Scientist: The target is a NUDIX domain-containing protein from Thiofilum: MHFCPECTSSLTQRMIGGAERTVCTAKGCRFIHWNNPTPVVAGIVKLGDEYILARNAAWPEYIYSMITGFLEAGEEPDIAIMRETQEELGLIAEEAKFIGHFIHAKRNQLLIAYLVKAHGTITLNEELTDYKLLTRDELEIYNFEPLKLTATIVKQALLQDVI

The starting design is a 93-residue minibinder: QRSNQEEEIDADLDELDEVYQQLRQSRGRRQRRRLRRAFRAILRQILRRLERSPNSDDQEMARNMREALRRGSSRRSRFYDSFFRAFMIFFNN

Predicted structure:
């Protein structure tokens, strides 16, 4: 962050609440950069007895992962991941079961992960170029390298998705 | 254990994230135009670093992202979201 997002003035460092924080130097501007983590919703989508992995158009051809999106203001996280599922896969999401919270420390993000039960016919939007349908056994042994965080979340989802 | 290039891409991704979050919150037309310009400049710098990378995955990602840019998405908010998600999953996962 180079300039104050509220008034474009210069920034400085100041101790606030026992931590050094970036603040605006301008008289009358009260901007403080709190460095709040960005909430991101993530979804492992289940279609019947199978699981969907998808590939973003930018990724190398061998990379498949879960559905993600930014949480919007005023939006519940389970509603957000169901919305992303419909937007990206064209499916009807029936429910979202909470998997857990995961940190993406390098990007200062909080991932809120769900197992999403859905039905319908997959129709990819323009952001995705391919998908895979995997059985539970196939997903359990799927090689996510180099996506270590995705692998961790999928492992947790399968531990919770009994029967 | 990280190369100098990986550290530079990470710094660019941090700046891209900050600009993107400001775009999501911006209300002024002049400020939004400035933020979009900054976003595209940082994105082009990231693509140049990826193109020069000895890693074939980085090079493939750069080619794919340049192709997406040439197609020109009319849905500007989805455009920024898509690129940011692509980097989030690939580089920091």
């Amino acid at each position: 962050m180079h300039f104050c997002p509220e008034c474009t003035s210069s920034l400085t460092q100041r101790m606030i609440g026992g931590a050094e924080r970036t603040v605006c130097t301008a008289k009358g501007c009260r901007f403080i950069h709190w460095n709040n983590p960005t909430p991101v919703v993530a979804g492992i989508v289940k279609l019947g007895d199978e699981y969907i992995l998808a590939r973003n158009a930018a990724w190398p051809e061998y990379i498949y992962s879960m559905i993600t999106g930014f949480l919007e203001a005023g939006e519940e996280p389970d509603i957000a991941i169901m919305r992303e599922t419909q937007e990206e896969l064209g499916l009807i999401a029936e429910e979202a079961k909470f998997i857990g919270h995961f940190i993406h420390a390098k990007r200062n993000q909080l991932l809120i992960a769900y197992l999403v039960k859905a039905h319908g016919t997959i129709t990819l939007n323009e952001e995705l170029t391919d998908y895979k349908l995997l059985t539970r056994d196939e997903l359990e042994i799927y090689n996510f390298e180099p996506l270590k965080l995705t692998a961790t979340i999928v492992k947790q989802a399968l531990l919770q998705d009994v029967i | 254990q990280r190369s100098n290039q990986e550290e530079e891409i990470d710094a660019d991704l941090d700046e891209l994230d900050e600009v993107y979050q400001q775009l999501r919150q911006s209300r002024g037309r002049r400020q939004r135009r400035r933020l979009r310009r900054a976003f595209r400049a940082i994105l082009r710098q990231i693509l140049r670093r990826l193109e020069r990378s000895p890693n074939s995955d980085d090079q493939e990602m750069a080619r794919n992202m340049r192709e997406a840019l040439r197609r020109g998405s009319s849905r500007r908010s989805r455009f920024y979201d898509s690129f940011f998600r692509a980097f989030m999953i690939f580089f920091n996962n």

What does the site look like?

Colleague: The target offers nonpolar surface at W59, P60 and F70, an acidic patch around E88 and E127, and a basic pair, K106 and R107. The binder meets these mainly through helices 1, 3 and 4 and its tail. All structures and binding outcomes here are computed, not measured.

Scientist: What do the binder substitutions Q31F, R78Y, A86T and N92M do?

Colleague: They are expected to hurt, so the start remains the incumbent. In helix 4, R78Y trades a salt bridge with target E87 for packing against E126, and A86T trades a backbone hydrogen bond to target W59 for contact with N56. Binder R85 also loses its bridge to target E88. These losses may outweigh the new packing.

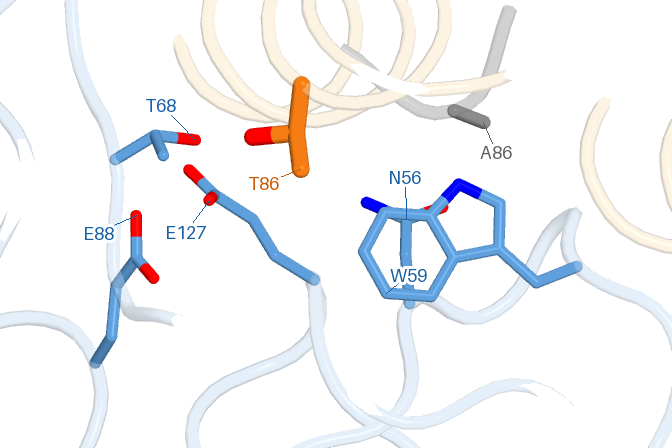
A86T near target N56 and W59, with the old binder laid onto the new pose (old side chain gray, new orange, target blue). Dashes in these pictures mark polar contacts in a single prediction; a bond that most other predictions lack is treated as absent in the text.

Scientist: And S56A with F84S?

Colleague: This pair is expected to help and becomes the incumbent. Binder position 56 makes no lasting contact, while 84, in helix 4, meets target F70 either way. Binder M88 now reaches target V40 and F70, and binder D17 pairs with target R107. Perhaps the smaller serine lets the helix settle, though neither substitution is isolated.

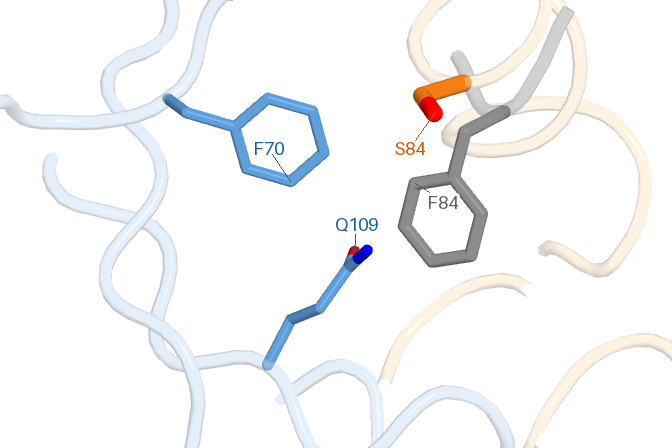
F84S beside target F70 and Q109.

Scientist: What about E18K, R78Q and S84F?

Colleague: They are expected to hurt and are dropped. E18K loosens contact with target M1, and R78Q removes a salt bridge, by now with target E127. The previous round's gains vanish as phenylalanine returns, which fits crowding at binder position 84 without proving it.

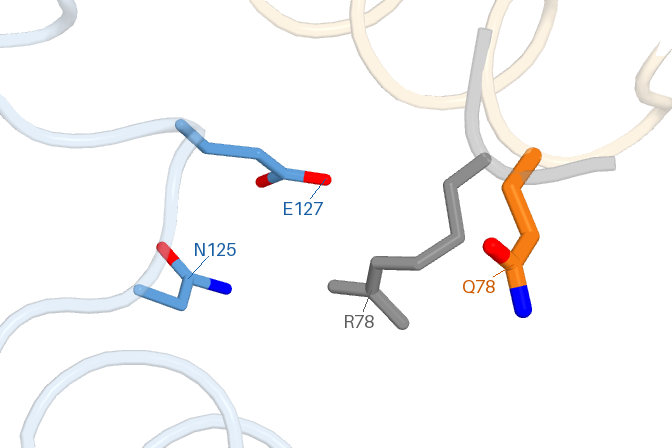
R78Q near target N125 and E127.

Scientist: How do N64Q, S73T, A86M and F91I fare?

Colleague: Expect them to hurt badly, according to the predictions. In the incumbent, N64 hydrogen-bonds to the target backbone at A58 and W59, while the binder backbone at 86 and 91 bonds to target W59 and H104. The variant cannot be placed reliably, so its contacts offer no explanation.

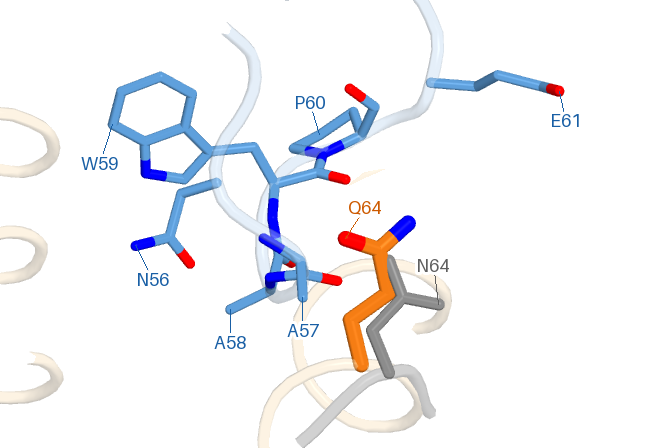
N64Q near target A58 and W59, with the variant laid onto the earlier design's pose.

Scientist: What happens with D10A and D57E?

Colleague: They are expected to hurt a great deal. D57E, in helix 3, keeps its contacts with target P60 and Y62, whereas D10A, in helix 1, removes the charge that pairs with target K106. That is a plausible cause, although links to target E126 and H104 also disappear.

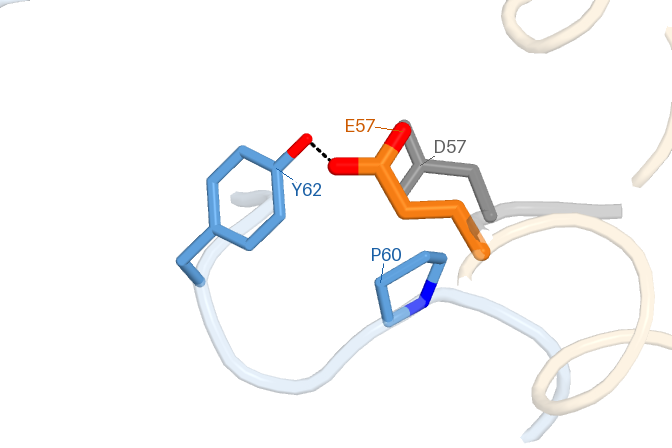
D57E beside target P60 and Y62.

Scientist: And L13W, D57F, R85Y and I89T?

Colleague: This round is expected to hurt severely. Binder R85 bridges target E84, E88 and E127, but uncharged tyrosine rests against G69 and F70 instead. I89T gives up packing on target W59 and L147. The aromatics at binder 13 and 57 make contacts, apparently without compensating.

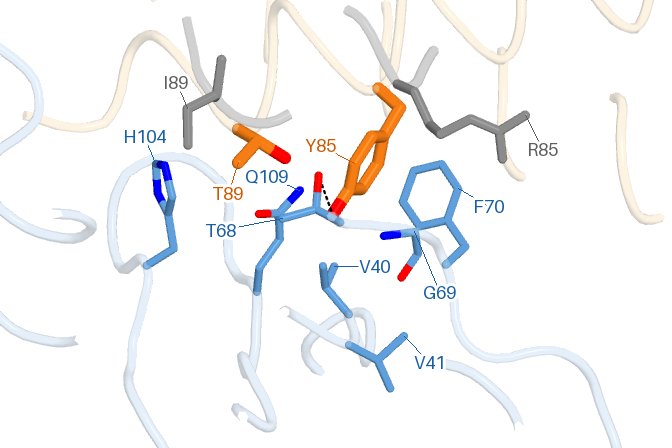
R85Y and I89T near target T68, G69 and F70.

Scientist: What of L13M, D17E, E60D and M61Q?

Colleague: Mild as several look, they are expected to hurt greatly. The original residues engage target R107 from helix 1 and target A58, P60 and E61 from helix 3. No dependable placement emerges for the variant, so the cause stays unclear.

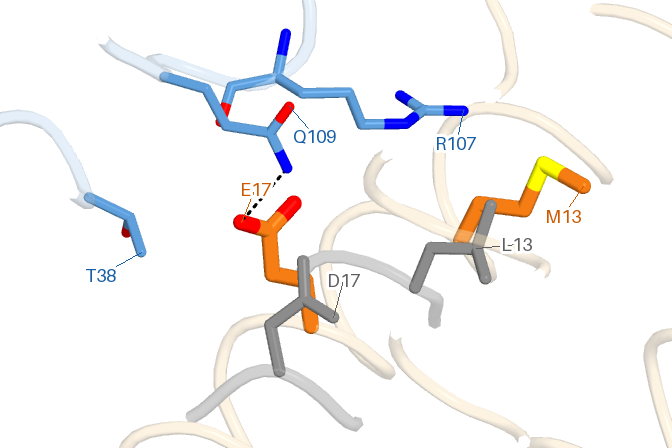
D17E and L13M near target R107, with the variant laid onto the earlier design's pose.

Scientist: How about L13F, D14S and D57K?

Colleague: They are expected to hurt. D14S loses a salt bridge to target R107, and D57K loses packing on target P60 and a hydrogen bond to Y62. L13F lies against target R107, but that may not repay the removal of two aspartates.

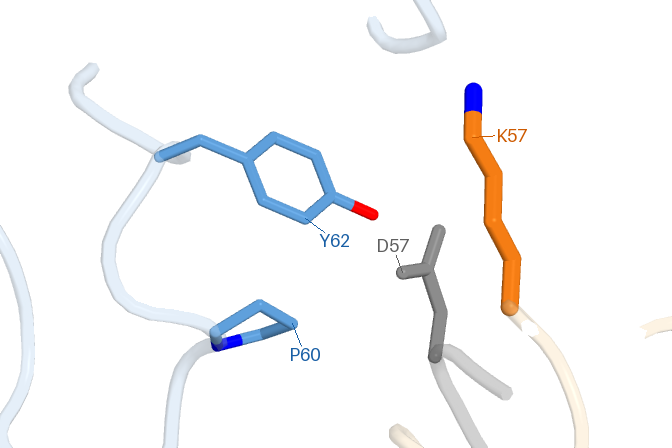
D57K beside target P60 and Y62.

Scientist: And M61V with S82Y?

Colleague: They are expected to make little difference, so the incumbent stays. M61V shifts contact from target A58 to P60. S82Y still leans on target E127 without the hydrogen bond, suggesting that bond is dispensable here.

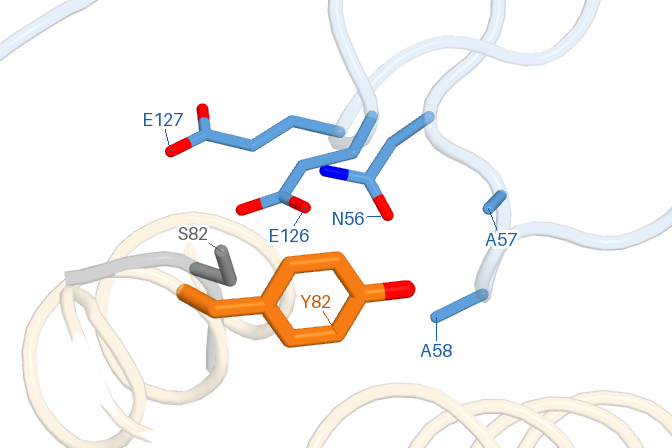
S82Y near target E126 and E127.

Scientist: What do A38Q, F91G and N92D bring?

Colleague: They are expected to help and are carried forward. In the binder's tail, N92 has a backbone bond to target H104; D92 instead hydrogen-bonds to the target backbone at K148, L149 and T150, and to the T150 side chain. A carboxylate suits backbone amides, and the neighboring glycine may let the tail turn toward them. A38Q makes no steady contact, but credit belongs to the set.

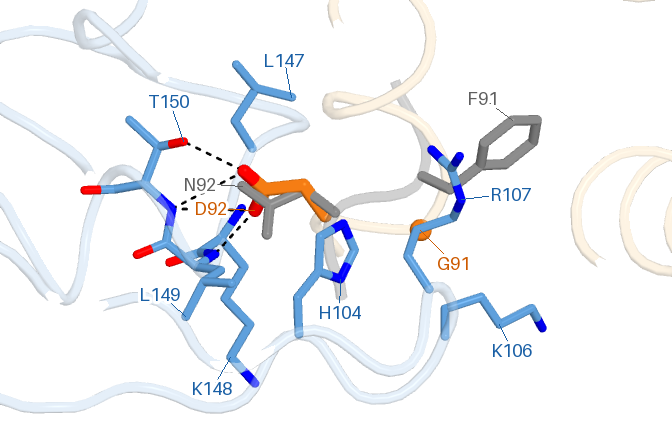
N92D and F91G near target H104, K148, L149 and T150.

Scientist: What about D81N and F90V?

Colleague: The pair is expected to hurt. D81N merely grazes target F70, while F90V loses a backbone bond to target H104. Binder D92 also loses a bond to target K148, so the tail may sit less well.

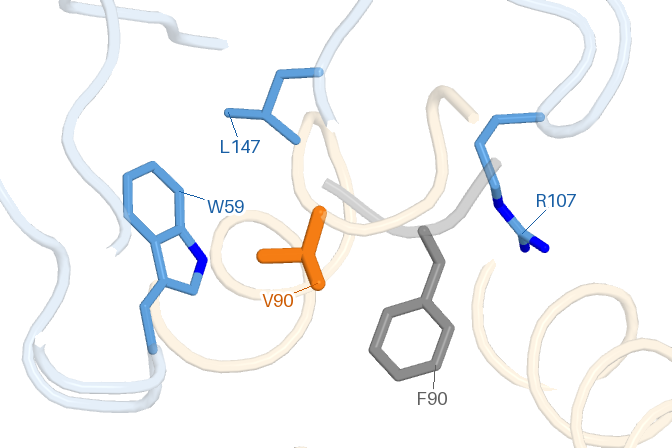
F90V near target W59, R107 and L147.

Scientist: And D17Q, R24H, M61F and D92T?

Colleague: These are also expected to hurt. D17Q exchanges its salt bridge with target R107 for hydrogen bonds, and R24H loses its hold on target L71 and E72. M61F still meets target W59, but D92T loses the bonds to target L149 and T150. Any of the three lost charges could matter.

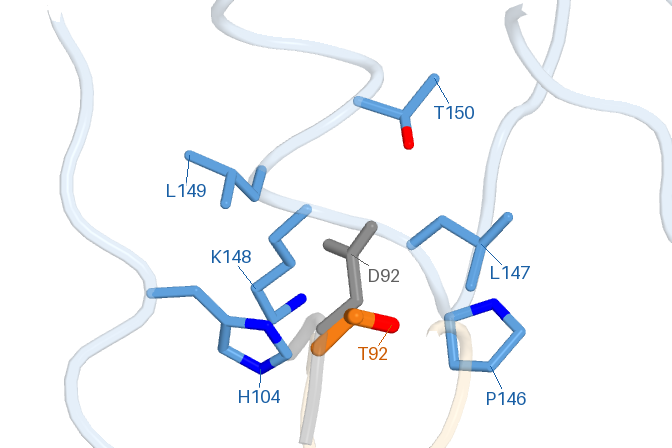
D92T beside target L147, K148, L149 and T150.

Scientist: How does a round of D10G, N64G and R85L go?

Colleague: It is expected to hurt heavily. D10G loses the bridge to target K106, N64G the bonds to target A58 and W59, and R85L the bridges to target E88 and E127. Like tyrosine earlier, leucine lies against target G69 and F70, probably a poor exchange for charge pairing.

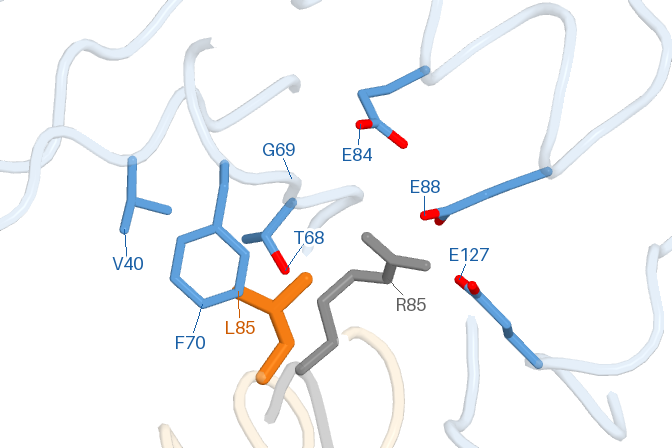
R85L near target G69, F70, E88 and E127.

Scientist: What about Y20F, G72V, M88I and I89F?

Colleague: Together they are expected to help, giving a new incumbent. I89F keeps target W59 and trades I63 and L147 for S65, M66 and T68, so the ring may fill that space better. M88I retains target V40 and F70, Y20F stays on target F70, and G72V only brushes target E126. Their separate contributions are unknown.

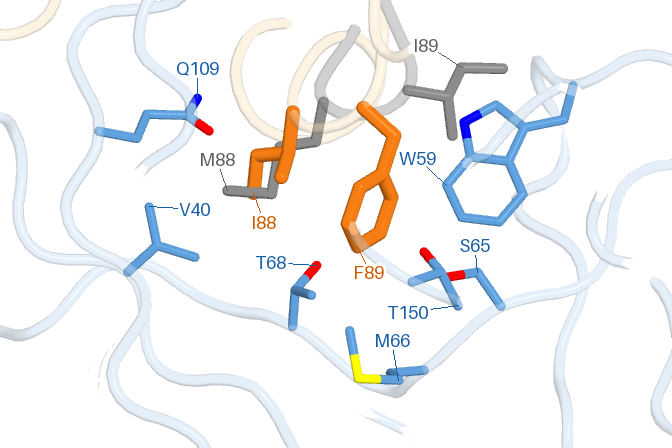
M88I and I89F near target V40, W59, S65, M66 and T68.

Scientist: And Q21K with R85K?

Colleague: They are expected neither to help nor to hurt, and are not kept. Q21K adds a bond to the backbone of target N36. R85K preserves the bridges to target E84, E88 and E127, suggesting that positive charge matters more than arginine's shape.

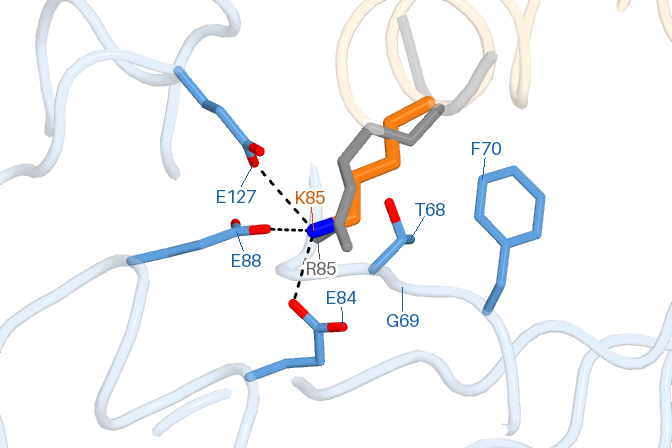
R85K near target E84, E88 and E127.

Scientist: Which design comes out best overall?

Colleague: The one carrying Y20F, A38Q, S56A, G72V, F84S, M88I, I89F, F91G and N92D. It is predicted to bind far better than the start, with a confidently modelled interface: QRSNQEEEIDADLDELDEVFQQLRQSRGRRQRRRLRRQFRAILRQILRRLERSPNADDQEMARNMREALRRVSSRRSRFYDSFSRAFIFFGDN

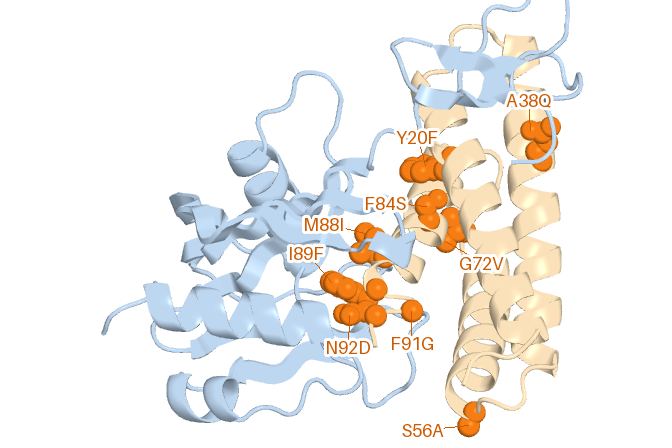
The final complex, with the target pale blue, the binder pale orange and side chains that differ from the start as orange spheres.

Scientist: So what does this target want from a binder?

Colleague: The substitutions come in groups, so preferences at single positions are inferences. In helix 4, the predictions favor arginine or lysine at 85 facing the target's acidic patch, a small residue at 84, an aliphatic one at 88 against target V40 and F70, and a large hydrophobe at 89 beside target W59. In the tail, they favor G91 and D92, reaching the target backbone around K148 and L149.

They also favor keeping binder D10 and D17 opposite target K106 and R107, and binder D57 and N64 along the target loop from A58 to Y62. They disfavor sets that trade these polar contacts for packing, shrink binder 89 or 90, or restore bulk at 84. Even conservative changes such as D17E and N64Q appear in strongly disfavored designs, so similar chemistry is no guarantee.